# Side-chain changes in a minibinder against a Geothrix cupin

The target is a cupin domain-containing protein from Geothrix, and the binder is a helical protein of 65 residues.

Target sequence: MRIHSLQEVPVMTLGSGAAIQKHMLVGPGEVPHVMQFVRACFQPSQVAPAHAHPDMTELFYIESGEGTLIVDGVPHPLRPGVSFLVEPGEQHEIRSSPGSELVVVYVSVHS

Starting binder: MSREEVERFYRYAAEFIEQMGELYIIRGAGVDPEDRRELREIYRRYLAGELDYKEVLKFFFLYSI

Here is the predicted structure of the unmutated complex.
Amino acid sequence: MRIHSLQEVPVMTLGSGAAIQKHMLVGPGEVPHVMQFVRACFQPSQVAPAHAHPDMTELFYIESGEGTLIVDGVPHPLRPGVSFLVEPGEQHEIRSSPGSELVVVYVSVHS
Amino acid sequence: MSREEVERFYRYAAEFIEQMGELYIIRGAGVDPEDRRELREIYRRYLAGELDYKEVLKFFFLYSI
């Protein structure tokens, strides 16, 4: 069993501060098939650029804020309580709305 | 993890690192120029066997979701 409060988990970022700020709750190599379990904090208008994961399923839950999910070019509004699954090969992009932060909790699982 | 699970995880991680290296470092898609230089150095160390793949993943995941 492992128990941590969020404040015990360091925020990961790169030197510019332009990367999405992330708390890595579970990292790669800790649990079979789990690549990461993460809480991601988007600044207003921040974008996770469109891409696809050929061998990975991702499960998402919106903790707070507002944004847009785009899957294979189709937009879906994001608000607190929304959950979704991205299947292998689906192109996806996530962006926070102007004037809003977006906090997303997600897990990435390879097959 | 079993020996087979460890090997499968490593192979998948290596493929992901190559894919993201092409996207973020070679093409620079959506990556701040300062961070691109930092990721390039991280990737160089990985290829040279100086950095563990699990550490590389943590940095590369900062631009993917």

The binder's first helix lies against target P28, M35, D55, M56 and H110. Its second helix meets the target loop carrying L14, G15 and S16, and its third runs past target M12, K22, M24 and P28. The terminal binder residue, I65, rests among target F42, F60 and Y106 and makes backbone hydrogen bonds to target H51, H53 and H92.

All structures and effects on binding described here are computed, not measured. Each mutant is built from, and compared with, the best design so far, called the template.

## 1. Q19M and D32E

Binder Q19 touches target P54, and binder D32 lies against target S16 and A18. The pair of changes is predicted to be neutral, so the template stays. M19 only grazes the target, while E32 keeps the A18 contact. Position 32 apparently has room for a longer acid.

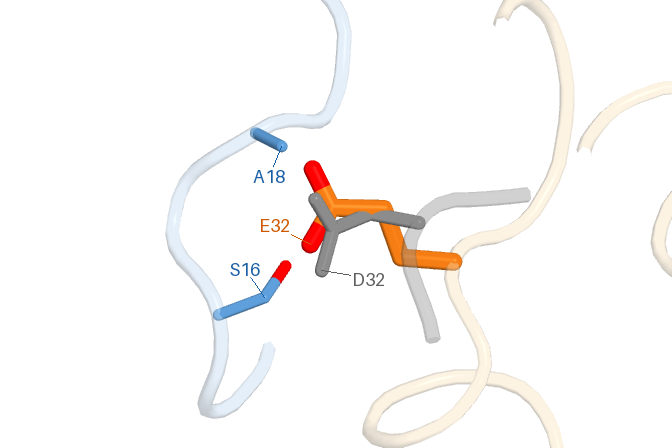
Binder D32E beside target S16 and A18, with the old side chain gray, the new one orange and target residues blue. In every panel, a dashed line is a polar contact in that particular model; the description keeps to bonds found in a majority of the models.

## 2. L39R and L57M

Binder L39 rests on target L14, and binder L57 on target P28 and M35. Computed binding goes down, and the mutant is discarded. Its placement is too uncertain to assign contacts. A charge beside target L14 is a plausible cause, although L57M may contribute.

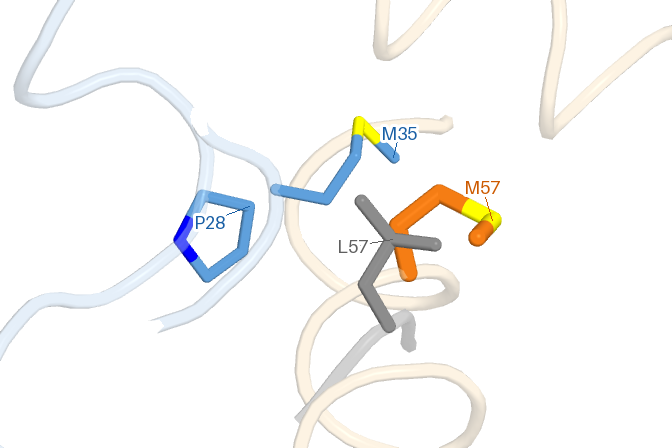
Binder L57M overlaid on the template's pose, with target P28 and M35.

## 3. F61L and I65Q

Binder F61 contacts target M35 and Q36, and its backbone bonds to target K22. Binder I65 fills the largely aromatic site around target Y106. These changes are predicted to be tolerated but are not retained. L61 keeps the backbone bond and trades M35 for target M24 and P28. Q65 loses several nonpolar contacts but hydrogen-bonds to K22, which may compensate.

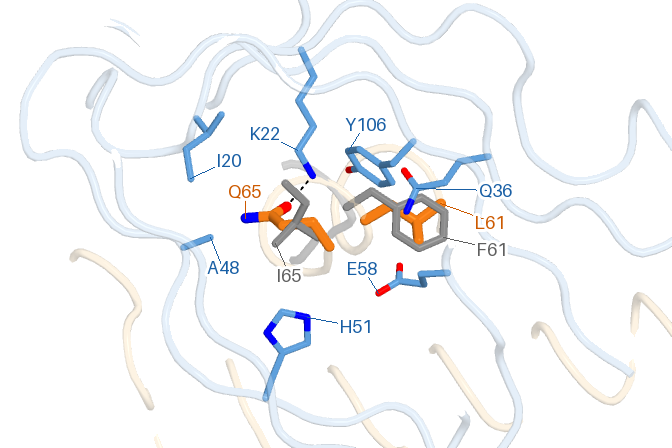
Binder I65Q and F61L among target residues including K22, Q36, H51 and Y106.

## 4. E5D and L62P

Binder E5 barely reaches target P32, whereas binder L62 nestles against target M12, T13, L14 and K22. The combination is predicted to be deleterious and is dropped, with no reliable docking geometry. Proline is the likelier culprit, since it removes a well-packed leucine and lacks the amide hydrogen that a helix needs.

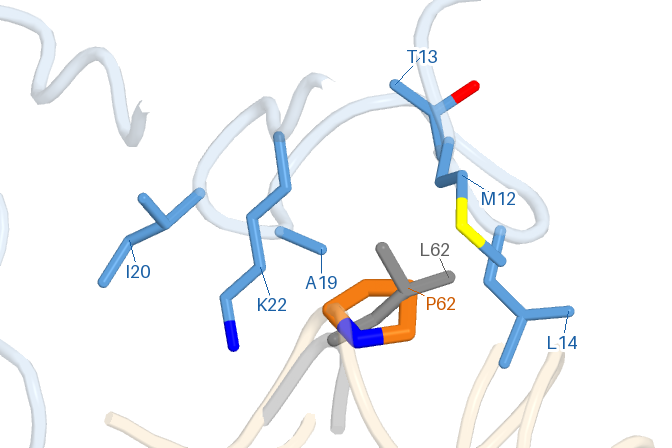
Binder L62P near target M12, T13, L14 and K22.

## 5. F9M and F61L

Binder F9 spans target P28, G29, V34, M35 and H110, and binder F61 adjoins target M35 and Q36. Predicted affinity is about the same, leaving the template in place. M9 covers less of the target, while L61 adds target M24 and P28. A loss and a gain may cancel, or both may be small.

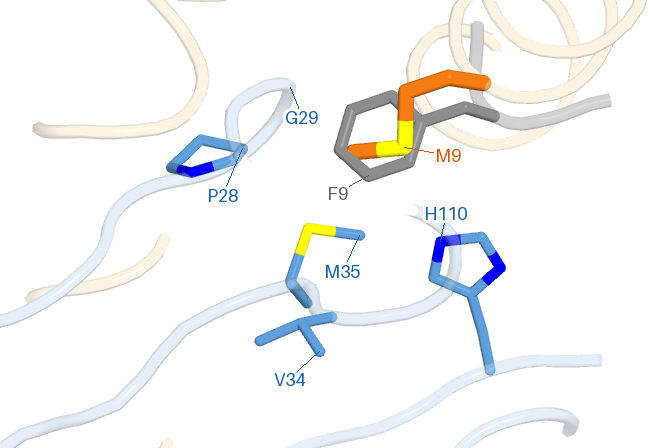
Binder F9M with target P28, G29, V34, M35 and H110.

## 6. Y12A and K58R

Binder Y12 covers target M35, D55, M56 and H110, and binder K58 lies along target M12, M24 and P28. Computed binding hardly moves, and neither change is kept. A12 retains only the H110 contact, while R58 preserves the lysine's packing and adds a salt bridge to target E30. That bridge may offset the missing ring.

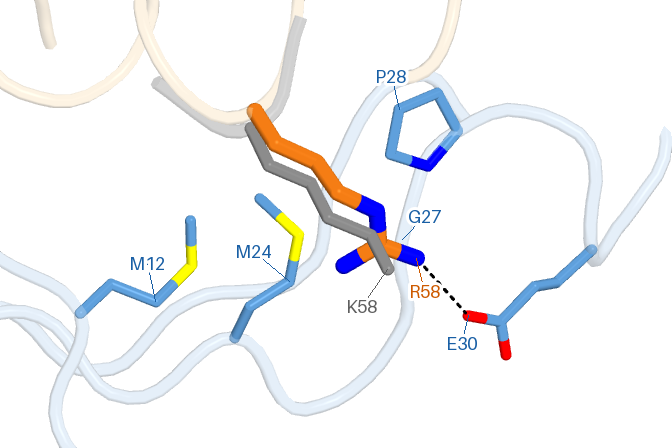
Binder K58R with target M12, M24, P28 and E30.

## 7. R8E and L23R

Both binder positions are peripheral: R8 brushes target H33 and H110, and L23 brushes target H51. The changes are predicted to be beneficial, and this mutant becomes the template. E8 still only skims H33, and R23 skims H51 and target A52. These contacts do not explain the gain, which could reflect charge distribution or helix stability.

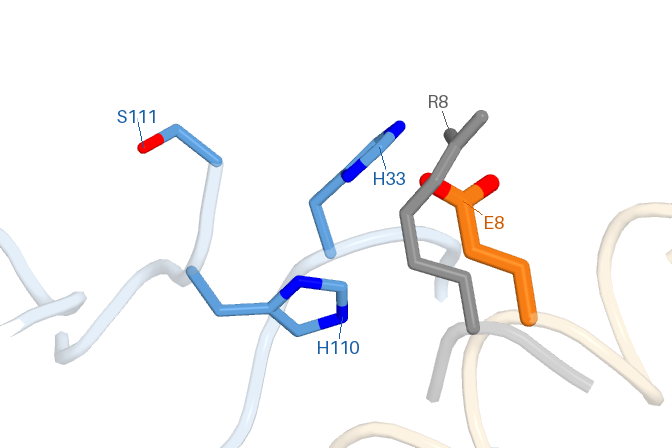
Binder R8E near target H33, H110 and S111.

## 8. F16M and K58R

Binder F16 sits on target M56, and binder K58 on target M12, M24 and P28. Computed binding goes up, and both changes are carried forward. M16 reaches target M35 as well as M56, perhaps because a flexible chain fits between methionines more readily than a ring. R58 packs less extensively than the lysine but again pairs with target E30. Either change could account for the gain.

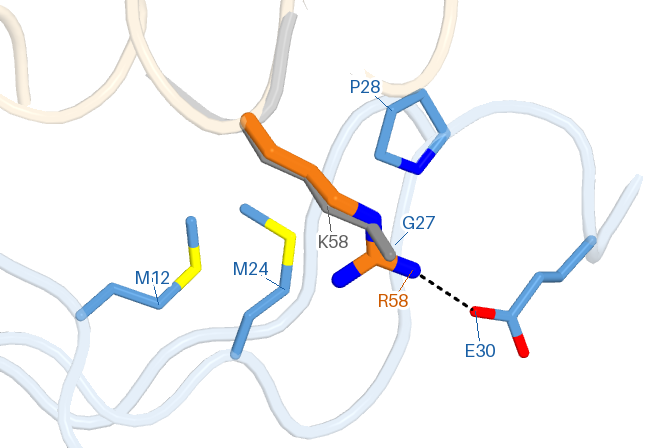
Binder K58R alongside target M12, M24, G27, P28 and E30.

## 9. D35R and L57E

Binder D35 touches target L14 and hydrogen-bonds to target S16, including its backbone. Binder L57 lies on target P28. Predicted affinity is far lower, with no dependable pose, and the template stands. Arginine cannot replace aspartate as a compact hydrogen-bond acceptor, and glutamate brings charge to a nonpolar contact, so both may be costly.

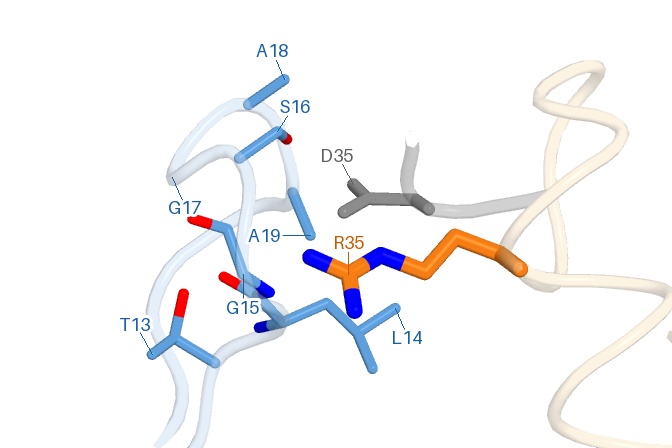
Binder D35R overlaid on the template's pose, beside the target loop from T13 to A19.

## 10. Y12F and E38F

Binder Y12 now hydrogen-bonds to the backbone of target H33 and contacts target M35 and H110. Binder E38 touches target L14 and bonds to the backbone of target G15. The pair is predicted to be damaging and is set aside. Both phenylalanines still pack against the target, but both hydrogen bonds disappear, suggesting that a polar group matters at one or both positions.

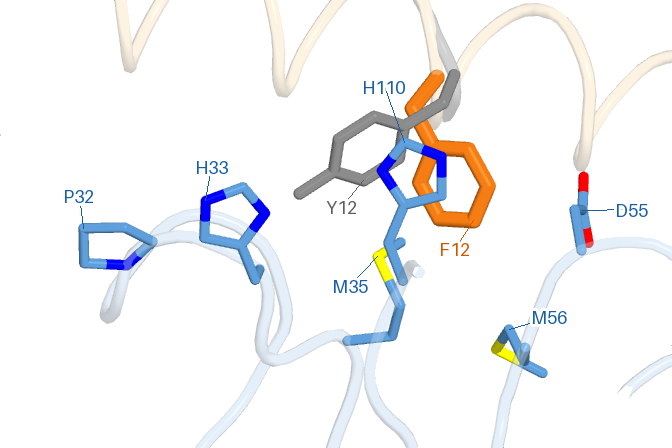
Binder Y12F with target residues including H33, M35, D55 and H110.

## 11. K54A and F61L

Binder K54 touches target P28 and G29. Binder F61 contacts target M35 and Q36 and bonds through its backbone to target K22. The changes are predicted to be advantageous and enter the template. A54 keeps P28, and L61 adds it to the phenylalanine's contacts. Backbone bonds appear from binder L62 to K22 and from binder S64 to Q36. Smaller side chains may let the helix seat more closely, although F61L brought no net gain in mutants 3 and 5.

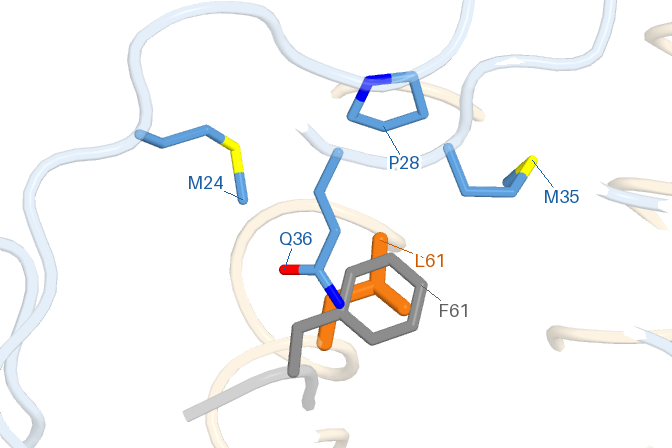
Binder F61L with target M24, P28, M35 and Q36.

## 12. E5L and L61D

Binder E5 rests on target P32, and binder L61 on target P28, M35 and Q36. Computed binding goes down sharply, and the mutant, which cannot be placed with confidence, is rejected. Burying aspartate against proline and methionine probably carries a large desolvation cost, though E5L may share the blame.

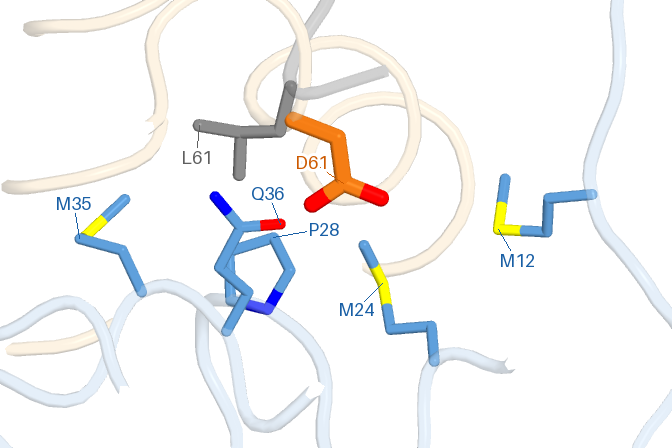
Binder L61D overlaid on the template's pose, with target M24, P28, M35 and Q36.

## 13. E8A and E34Y

Binder E8 grazes target H33, and binder E34 contacts target S16. Predicted affinity is much lower, so the template is unchanged. A8 makes no lasting contact, and Y34 barely meets S16. Binder Y12 also loses its hold on H33, and binder M16 leaves target M56, suggesting that the first helix shifts.

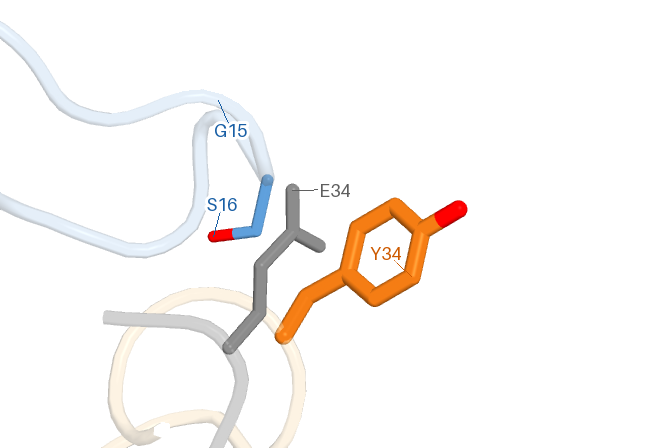
Binder E34Y beside target G15 and S16.

## 14. E8N and D32M

Binder E8 is at the edge of target H33, and binder D32 adjoins target S16 and A18. The pair is predicted to be strongly deleterious and is not adopted. N8 has no stable partner, M32 only brushes A18, and binder Y12 stops packing on H33. These modest differences poorly explain so large a drop, but this mutant, like the previous one, removes two negative charges.

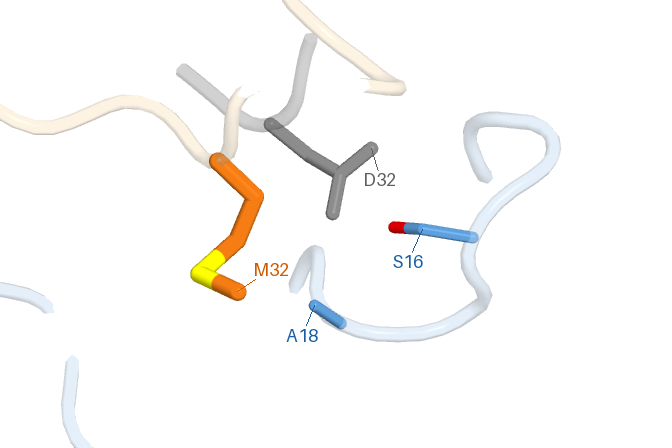
Binder D32M beside target S16 and A18.

## 15. M16F and L61F

Two starting phenylalanines are restored. In the template, binder M16 contacts target M35, M56 and H110, and binder L61 contacts target P28, M35 and Q36. Computed binding goes down steeply, so M16 and L61 remain. F16 makes only glancing contacts, F61 loses P28, and the bonds from binder Y12 to target H33 and binder L62 to target K22 vanish. One or both rings seem to obstruct the present fit.

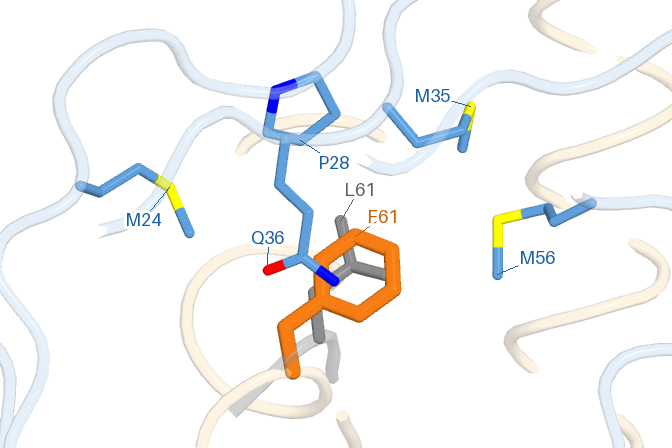
Binder L61F with target M24, P28, M35, Q36 and M56.

## 16. F9M and R40K

Binder F9 lies on target P28 and G29, while binder R40 has no persistent target contact. The combination is predicted to be severely damaging and is discarded. M9 touches its neighbours only loosely, K40 stays clear of the target, and binder Y12 loses target H33. Because F9M was tolerated in mutant 5, the ring may matter more in this template, or R40 may support the binder's fold.

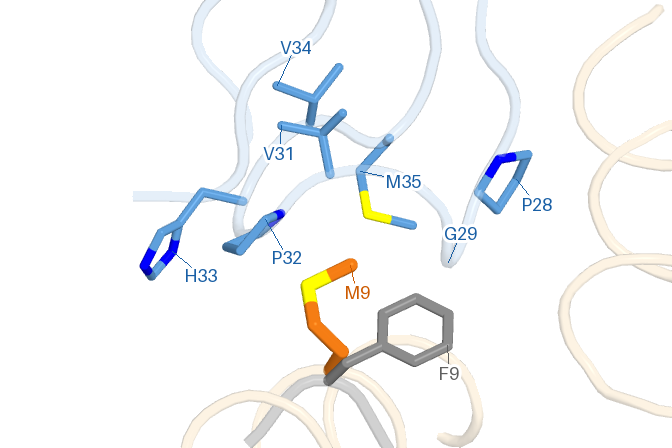
Binder F9M with target P28, G29 and V31 to M35.

## 17. E8L and E34N

Binder E8 skims target H33, and binder E34 touches target S16. Predicted affinity is far lower, no trustworthy pose emerges, and the template is retained. All three replacements of E8 coincide with large losses, but each also removes an acid at position 32 or 34, so the effects cannot be separated.

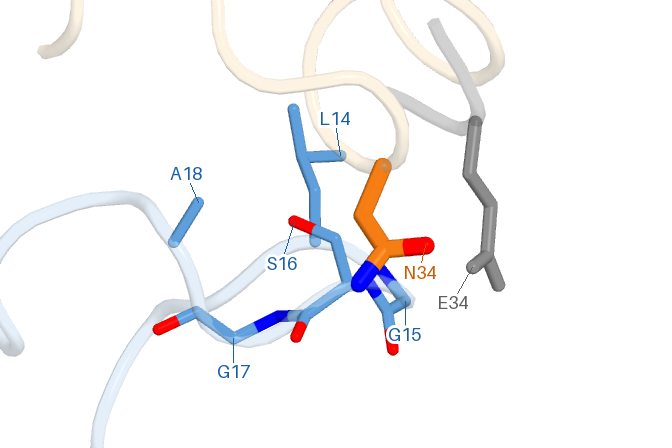
Binder E34N overlaid on the template's pose, beside the target loop from L14 to A18.

## 18. Q19R and S64E

Binder Q19 barely reaches target P54 and D55, and binder S64 makes backbone bonds to target K22, Q36 and Y106. Computed binding goes up, and both changes are kept. R19 packs against P54 and forms a salt bridge with D55. E64 preserves the backbone bonds and adds contact with target H53 and M56. Both longer side chains find partners, so either may supply the gain.

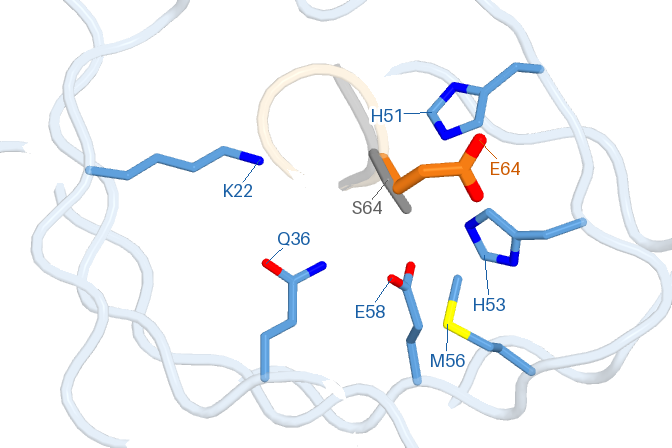
Binder S64E among target K22, Q36, H51, H53, M56 and E58.

## What the target asks of a binder

Mutant 18 is the best design overall, with a confidently modelled interface and predicted binding far above that of the start. It carries R8E, F16M, Q19R, L23R, K54A, K58R, F61L and S64E.

Final binder: MSREEVEEFYRYAAEMIERMGERYIIRGAGVDPEDRRELREIYRRYLAGELDYAEVLRFFLLYEI

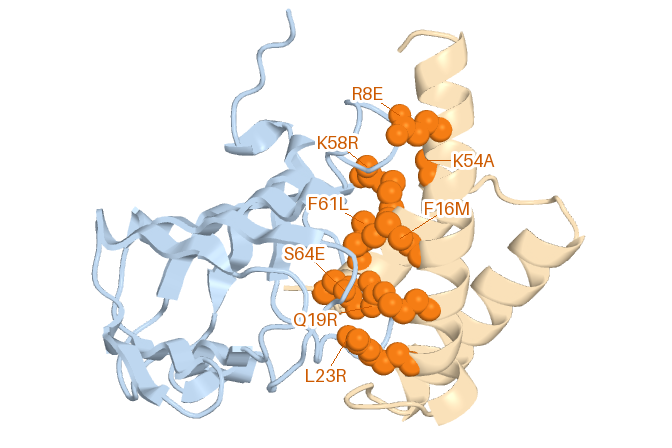
The final complex, with the target pale blue, the binder pale orange and side chains that differ from the start as orange spheres.

Because changes came in pairs, preferences at single positions remain inferences. The predictions favor nonpolar side chains on the target surface formed by P28, M35 and M56: phenylalanine at binder position 9, methionine at 16, and leucine at 57 and 61. Binder L39 and L62 likewise cover target L14.

Around this core, the favored side chains are polar. Binder Y12 bonds to the backbone of target H33, binder D35 and E38 hold the target's G15–S16 loop, and binder R19 and R58 pair with target D55 and E30. The binder's tail attaches largely through its backbone, with glutamate favored at 64 and either isoleucine or glutamine accepted at 65.

The predictions argue against charge at the nonpolar binder positions 39, 57 and 61, proline at 62, and a joint return to phenylalanine at 16 and 61. They also favor keeping the acids at 8, 32 and 34, even though these make little direct contact with the target.